Designing a minibinder against bacterial YceI

The binder covers a lysine-rich surface of the bacterial protein YceI, where a short helix lies near a strand and its adjoining loop. This surface offers positive charges, exposed backbone and a few nonpolar side chains.

Target sequence: MIRKSAVLALVAFGLVMPSARAADTWTIDPMHTAANFSIKHMMISTVRGGFGKVSGTVEYDGKNLAKAKVDATIDASSINTNEAKRDEHLRGKDFFDTEKFPNITFKSTAIKPKGKGKFAMTGDLTMHGVTKPVTLDVDGPSQAIKDKQGNHKVGFSASGTIKRKDFGITYNSVLDGGGVALGEEVPITLDVEMSKPGDGAKSAGDGAKPAAKG

Starting binder, 68 residues: MSEFEKYDIEELKLFAGYYREIGDKELFEEVMQVMIKKVGSEEKVKKILKEFLKEYAKDNNYEEELLN

Folding the sequences together gives this model.
Amino acid sequence: MIRKSAVLALVAFGLVMPSARAADTWTIDPMHTAANFSIKHMMISTVRGGFGKVSGTVEYDGKNLAKAKVDATIDASSINTNEAKRDEHLRGKDFFDTEKFPNITFKSTAIKPKGKGKFAMTGDLTMHGVTKPVTLDVDGPSQAIKDKQGNHKVGFSASGTIKRKDFGITYNSVLDGGGVALGEEVPITLDVEMSKPGDGAKSAGDGAKPAAKG
Amino acid sequence: MSEFEKYDIEELKLFAGYYREIGDKELFEEVMQVMIKKVGSEEKVKKILKEFLKEYAKDNNYEEELLN
């Protein structure tokens, strides 16, 4: 009872005490964020695909890169190469095994300047149940804009190359005359849009409004 | 404790160049103080940064202020 009364007294003073972390937290916009990859097929062509469900947060005060943190999650079952049988195979045990490993995650460990508006972002990529450090080349962030709801919006892009075998994804076949059917190196690109509330902004907050369809 | 302490001297030089480029004097000073702690000499850090920042400014197409 006394603890509840103390909490109510703080609220009754009208103090809005947003945490400094909330003011510095950006939410990845899955509607405007793309994670794409490519792989060589038969050494003569390129299969391109992406993941349709990318979410997460970026903690960044706009200044201190040593405090910046990226925490992103991809639903591995959202893989799409525009060919249904290939996508089903990619979700299966030969590749991502998405029933066992539903999430691909990235948690940054370091973000370092490279000059000319570019950064190196190193982080722990977990894919197919295996965690390995990867480094991505980052362009941006953009200048912030303010949308019609008063939210601040920023974009950045990232690129790099991963090796499938580092993550235990070793399915392949040997071609006549040598070589392999699938390339080992997988170029990846990410185009990220993220947002945070501004003064008076009406953001998608912690609590989704259940009555929006009522 | 500064979050820059997890970085080595070669990495800290890059942060120093970046904060010099964008004109963030407070974060530049924080990076420099971490470098001084690791090197043990403000004079040595200033010599290291003077040469590096000239090259960094040239590579990034901005004019470097003199480091005093």
């Amino acid at each position: 009872m006394i603890r509840k009364s103390a909490v109510l007294a703080l609220v009754a003073f009208g103090l809005v005490m947003p945490s400094a972390r909330a003011a510095d937290t950006w939410t990845i916009d899955p509607m405007h964020t793309a994670a794409n990859f490519s792989i060589k097929h038969m050494m003569i062509s390129t299969v391109r695909g992406g993941f349709g469900k990318v979410s997460g947060t970026v903690e960044y005060d706009g200044k201190n890169l040593a405090k910046a943190k990226v925490d992103a999650t991809i639903d591995a079952s959202s893989i799409n190469t525009n060919e249904a049988k290939r996508d089903e195979h990619l979700r299966g045990k030969d590749f991502f095994d998405t029933e066992k490993f539903p999430n691909i995650t990235f948690k940054s460990t370091a973000i370092k300047p490279k000059g000319k508006g570019k950064f190196a972002m190193t982080g722990d990529l977990t894919m197919h149940g295996v965690t390995k450090p990867v480094t991505l080349d980052v362009d941006g962030p953009s200048q912030a804009i303010k949308d019609k709801q008063g939210n601040h919006k920023v974009g950045f892009s990232a690129s790099g190359t991963i090796k499938r075998k580092d993550f235990g994804i070793t399915y392949n076949s040997v071609l006549d005359g040598g070589g392999v059917a699938l390339g080992e190196e997988v170029p990846i690109t990410l185009d990220v849009e993220m947002s945070k509330p501004g003064d008076g902004a009406k953001s998608a907050g912690d609590g989704a409004k259940p009555a929006a369809k009522g | 404790m500064s979050e820059f302490e997890k970085y080595d001297i070669e990495e800290l030089k890059l942060f120093a160049g970046y904060y010099r480029e964008i004109g963030d004097k407070e974060l530049f000073e924080e990076v420099m103080q971490v470098m001084i702690k690791k090197v043990g000499s403000e004079e040595k850090v200033k010599k290291i940064l003077k040469e590096f920042l000239k090259e960094y400014a040239k590579d990034n197409n901005y004019e470097e202020e003199l480091l005093n």

All structures and outcomes here are computed, and none has been confirmed by experiment.

At the start, the binder's N-terminal loop reaches the target's short helix through E3 and F4, and its strand through K6 and Y7. The binder's first helix presents E11, F15, Y18 and Y19 to target K63, L65, K112, P113 and F119, while its third helix meets target G115 and K116. Each candidate is compared with the parent sequence, meaning the best design so far.

Candidate 1. The mutations are L14T and D24A. In the parent, L14 on the first helix grazes target P113, and the loop residue D24 grazes target K63. The model suggests that the pair leaves affinity far lower than before. The binder adopts a different pose, with T14 against target P113 and G117 to F119 and hydrogen-bonded to the G115 backbone, while A24 makes no lasting contact. Threonine's extra contacts belong to a less favorable arrangement, and either mutation could be responsible.

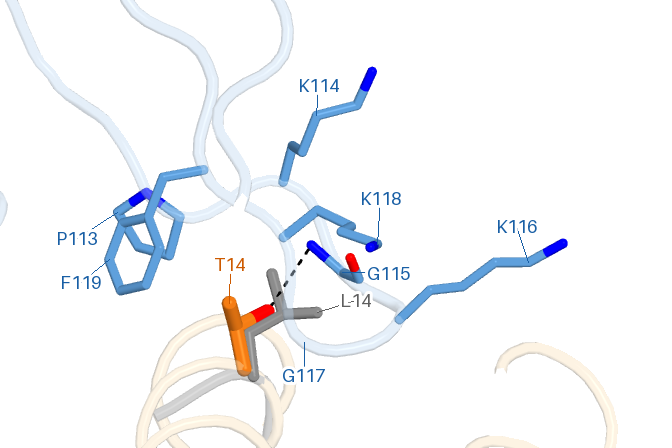
L14T near target P113 to F119, with the old binder laid onto the new pose, the old side chain gray, the new one orange and target residues blue. Only one of the repeated predictions is pictured each time, with dashes for its possible hydrogen bonds; the description keeps to bonds found in a majority of the models.

Candidate 2. Consider Y7S with F15Q. Y7 rests against target A110 and K112, and F15 lies on target L65, K112 and P113, spanning helix and strand. The pair is predicted to hurt binding badly. No reliable placement of the binder emerges. Trading both rings for smaller polar groups probably removes needed cover from the target's nonpolar atoms.

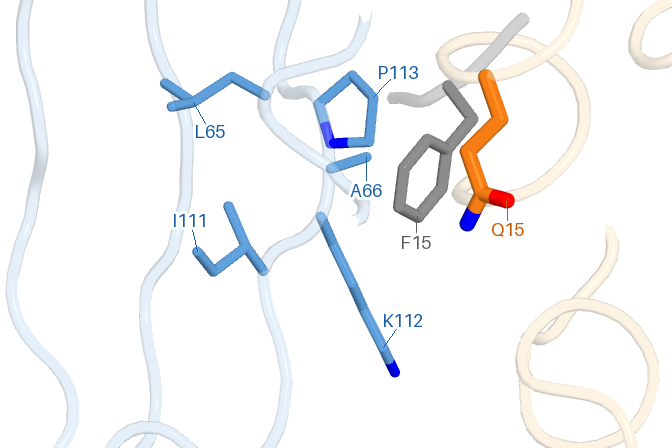
F15Q beside target L65, A66 and I111 to P113.

Candidate 3. Y7K replaces the tyrosine on target A110 and K112, and Y56K replaces the third-helix tyrosine on target G115. What happens to predicted binding is that it goes down. K7 leaves the interface and K56 only brushes G115. The pose shifts, giving binder Y18 hydrogen bonds to the backbone of target K63 and L65 but loosening the N-terminal loop. Added positive charge plausibly suits this lysine-rich surface poorly.

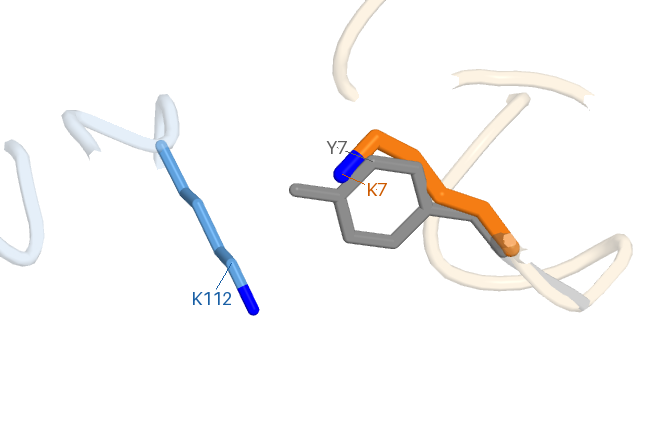
Y7K and target K112, with the old binder laid onto the new pose.

Candidate 4. L14M and F15W alter neighbors on the first helix, one skimming target P113 and the other lying on target L65, K112 and P113. The computed verdict is reduced binding. M14 reaches target P113 and K114, and W15 adds target A66, I111 and F119. However, binder Y7 swaps its packing on target A110 and K112 for a hydrogen bond to the I111 backbone, and binder K6 nears the like-charged target K69. The larger ring may gain contacts at its neighbors' expense.

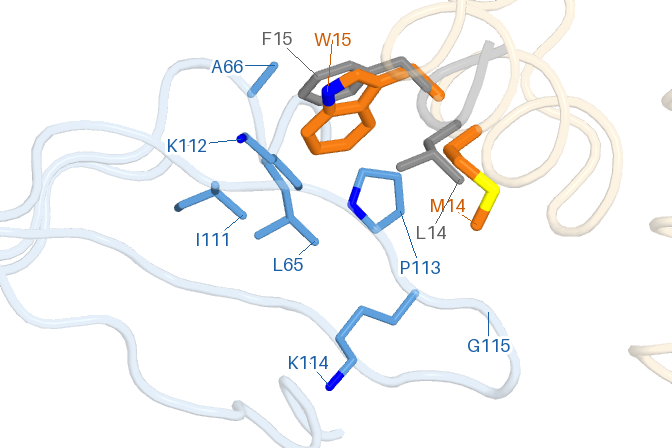
F15W and L14M with target L65, A66 and I111 to G115.

Candidate 5. E3V changes the glutamate against target A66 and K67, and Y19I changes the tyrosine that hydrogen-bonds to the backbone of target K63 and L65. If both are applied, binding is expected to drop sharply. The model cannot settle on a complex. Isoleucine has no hydroxyl to offer that backbone and valine has no charge to complement K67, so either loss could matter.

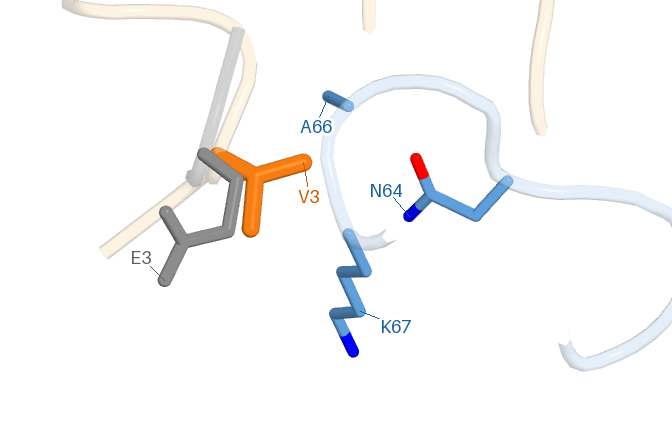
E3V near target N64, A66 and K67, with the variant laid onto the earlier pose.

Candidate 6. Y7I and F15I replace the rings that both touch target K112, with Y7 also on target A110 and F15 on target L65 and P113. The model suggests that affinity ends up much lower. The binder's position becomes uncertain. Hydrophobicity alone appears insufficient, perhaps because branched isoleucine lacks the reach and flat face of an aromatic ring.

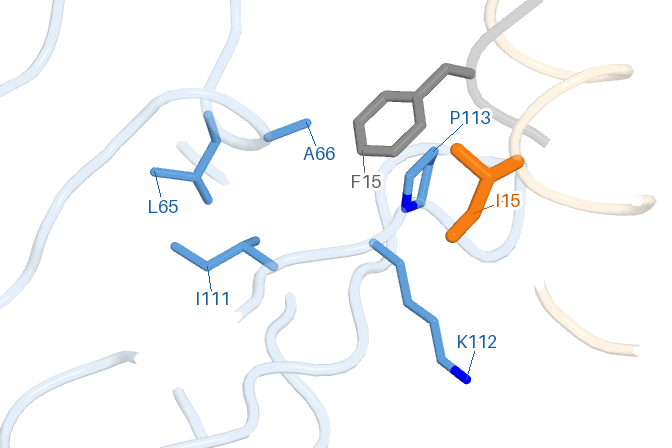
F15I beside target L65, A66 and I111 to P113.

Candidate 7. Take E3Y with K6Y, both in the N-terminal loop. E3 lies against target A66 and K67, and K6 hydrogen-bonds to the backbone of target T109. Together they are predicted to hurt binding severely. There is no dependable complex to inspect. The loop may accommodate bulky rings poorly here, or it may miss the acid near K67.

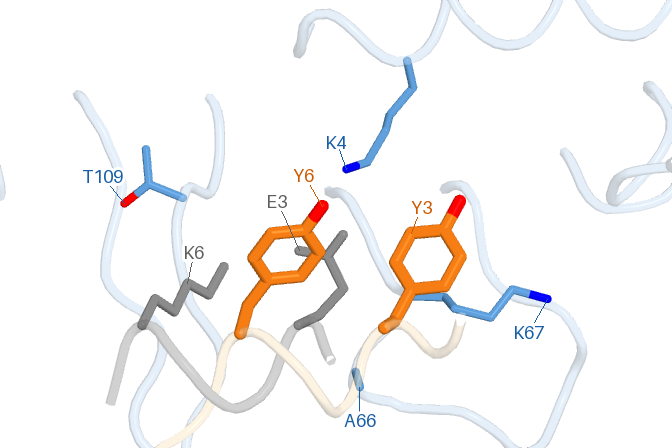
E3Y and K6Y with target K4, A66, K67 and T109.

Candidate 8. E11D shortens the acid that forms a salt bridge with target K112, and L14W enlarges the residue at the edge of target P113. Predicted binding goes up. D11 keeps the salt bridge and W14 lies against target K114, although binder D59 loses its backbone hydrogen bond to target K116. Tryptophan's broad face suits a lysine's long hydrocarbon stem, which may explain the gain, but the mutations are not separated. Both are carried forward.

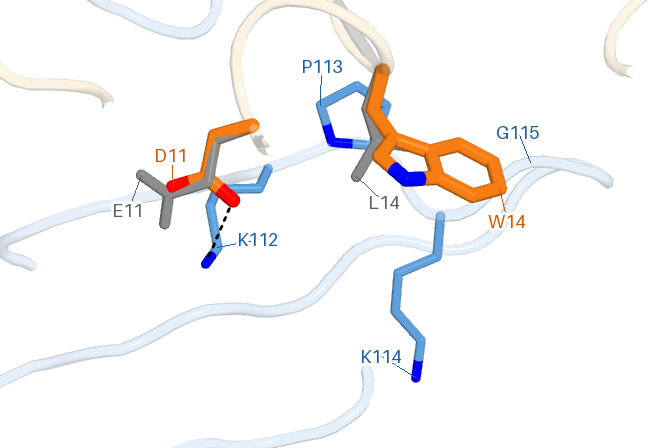
E11D and L14W along target K112 to G115, with the old binder laid onto the new pose.

Candidate 9. D11E lengthens the acid paired with target K112, and W14G removes the ring on target K114. The modelled verdict is greatly reduced binding. No trustworthy pose remains. This candidate differs from the starting binder only at position 14, which points to glycine as the cause. It offers no side chain for packing and tends to destabilize helices.

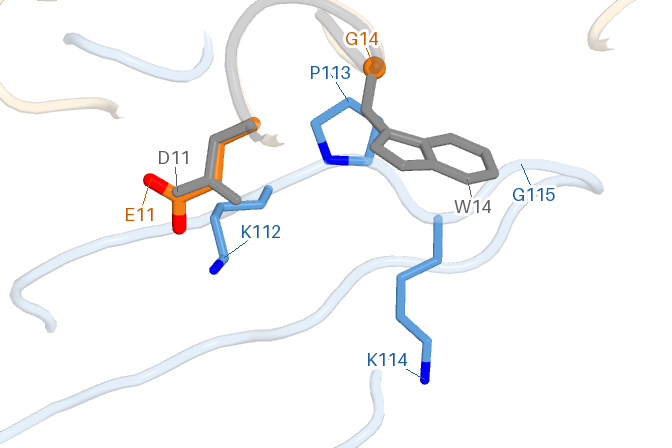
D11E and W14G along target K112 to G115, with the variant laid onto the earlier pose.

Candidate 10. F4Y adds a hydroxyl to the ring on target N64 and A66, and G17A adds a methyl group at a first-helix position with no persistent target contact. With these applied, binding is expected to rise. The pose shifts, leaving Y4 just brushing target K67 and A17 still off the interface. Binder E3 trades its packing for a salt bridge with target K67, and Y7 leaves target A110. Binder D11 gains a salt bridge with target K114, and W14 reaches target G115. Better charge pairing and a helix steadied by alanine are plausible reasons. Both mutations join the parent sequence.

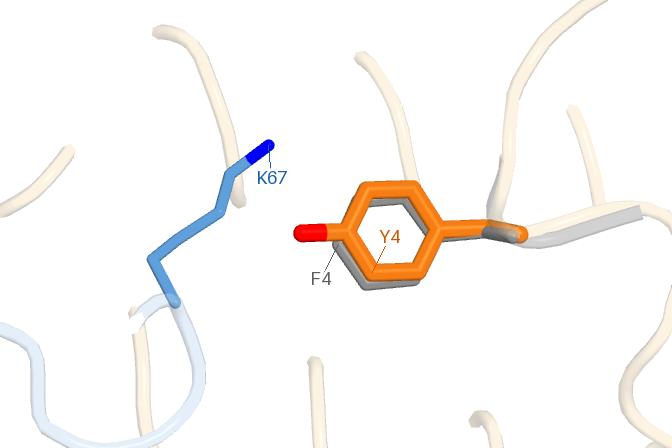
F4Y and target K67, with the old binder laid onto the new pose.

Candidate 11. E3F removes the acid paired with target K67, and L27I reshapes a second-helix residue resting on that same lysine. The model suggests that the pair leaves affinity far lower. F3 sits against target A66 and K67, while I27 only skims target N64. Binder D11 loses its bridge to target K114, and W14 loses target G115. The new packing seems a poor exchange for the salt bridges, though isoleucine may share the blame.

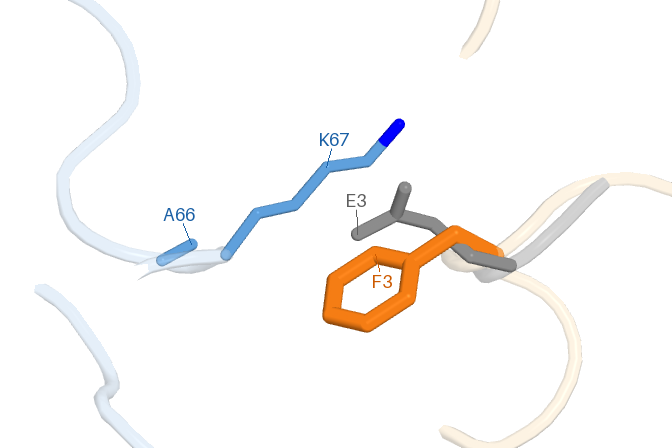
E3F near target A66 and K67, with the old binder laid onto the new pose.

Candidate 12. Consider F15K with L27Q. F15 now covers target K112 and P113, and L27 leans on target K67. The pair is predicted to hurt binding greatly. The model finds no convincing way to dock the binder. Both nonpolar contacts become polar, and K15 would put a positive charge near target K112, which probably adds to the cost.

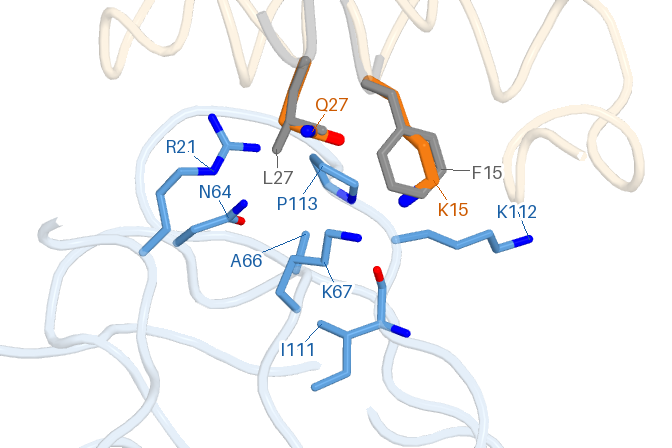
F15K and L27Q with target N64, A66, K67 and I111 to P113, the variant laid onto the earlier pose.

Candidate 13. Y7P replaces the ring on target K112, and W14Y shrinks the ring spanning target P113, K114 and G115. What happens to predicted binding is that it falls steeply. The placement is again unreliable. Proline restricts the backbone and removes an aromatic contact, so this result cannot show whether tyrosine alone would serve at position 14.

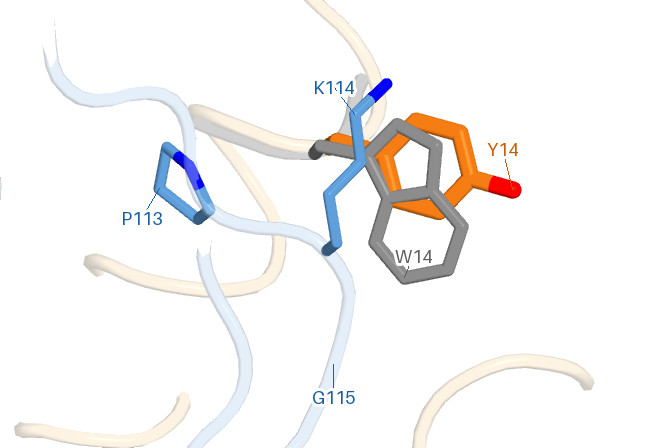
W14Y over target P113 to G115, with the variant laid onto the earlier pose.

Candidate 14. V39I changes a second-helix residue away from the interface, and Y62I changes a loop residue lying against target K116. The computed verdict is improved binding. I39 stays clear of the target, I62 keeps the contact with K116, and binder E21 now also meets that lysine. A closer fit around K116 or better packing within the binder could be responsible, but the contacts do not settle it. Both mutations are kept.

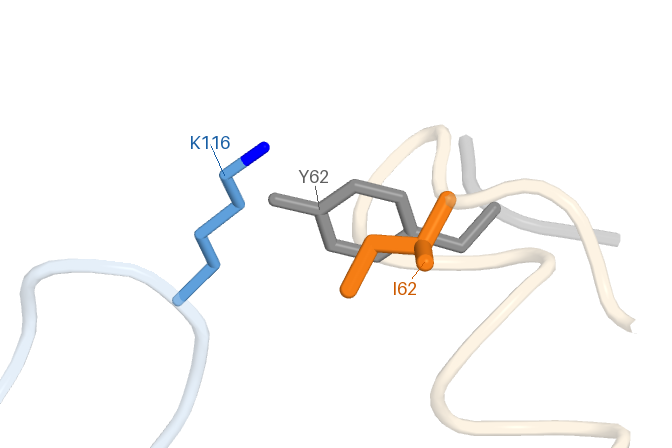
Y62I next to target K116.

Candidate 15. E5D in the N-terminal loop and E55Q in the third helix change residues with no regular target contact. If they are applied, binding is expected to stay about flat. Neither new residue joins the interface, as might be expected of conservative changes outside it. Binder Y56 gains a hydrogen bond to the backbone of target K116 without clear benefit, and the parent sequence stands.

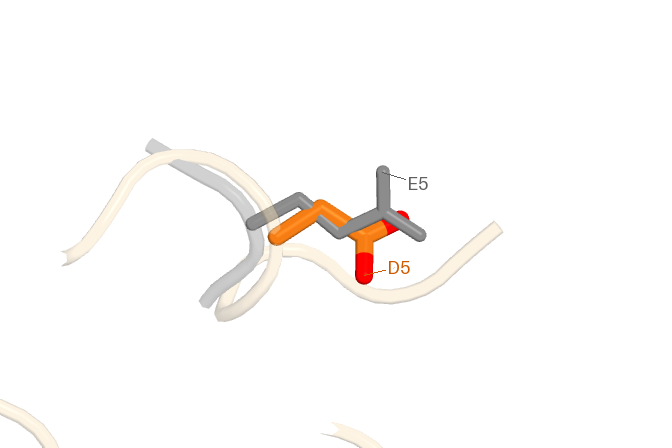
E5D, with no target residue close enough to be drawn.

Candidate 16. F15L replaces the ring on target K112 and P113, and L27M replaces a leucine now in light contact with target N64 and K67. The model suggests that affinity is left far lower than before. No well-defined complex forms, even though both residues remain hydrophobic. Given the other results at position 15, losing the phenyl ring is the likelier cause, although methionine is not tested alone.

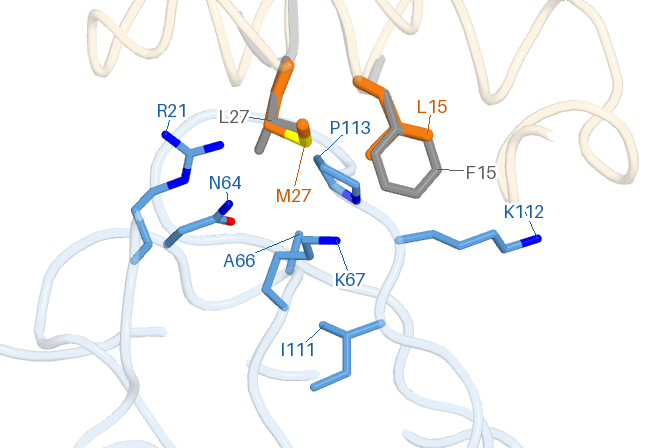
F15L and L27M with target N64, A66, K67 and I111 to P113, the variant laid onto the earlier pose.

The best design overall is candidate 14, which carries F4Y, E11D, L14W, G17A, V39I and Y62I. Its interface is modelled with confidence, and it is predicted to bind far better than the starting binder.

Final binder: MSEYEKYDIEDLKWFAAYYREIGDKELFEEVMQVMIKKIGSEEKVKKILKEFLKEYAKDNNIEEELLN

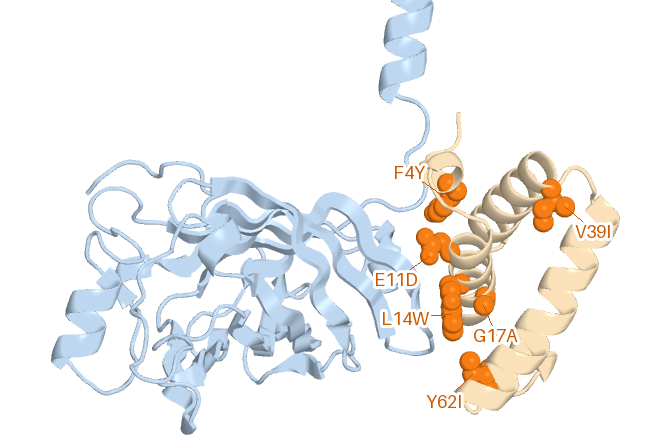
The whole final complex, with the target pale blue, the binder pale orange and side chains that differ from the start as orange spheres.

The predictions favor a binder that meets this target's lysines with acids at their tips and nonpolar side chains along their stems. Binder D11 pairs with target K112 and K114, E3 with target K67, and D24 with target R21. The aromatic residues Y7, W14 and F15 cover the target strand from K112 to G115. Binder Y18 hydrogen-bonds to the backbone of target K63 and L65 and reaches P113 and F119, with I22 alongside on target K63 and N64. At the other end, binder Y56 covers target G115, while E21, N60 and I62 surround target K116.

Because mutations come in pairs, most preferences for single positions remain inferences. The predictions favor keeping phenylalanine at binder position 15, where every replacement, larger or smaller, belongs to a poorer candidate. They also favor tyrosine at 7 and 19, tryptophan at 14, leucine at 27 and acids at 3 and 11. They weigh against glycine at 14, against new lysines facing this positive surface, and against extra contacts that come at the cost of existing aromatic packing or salt bridges.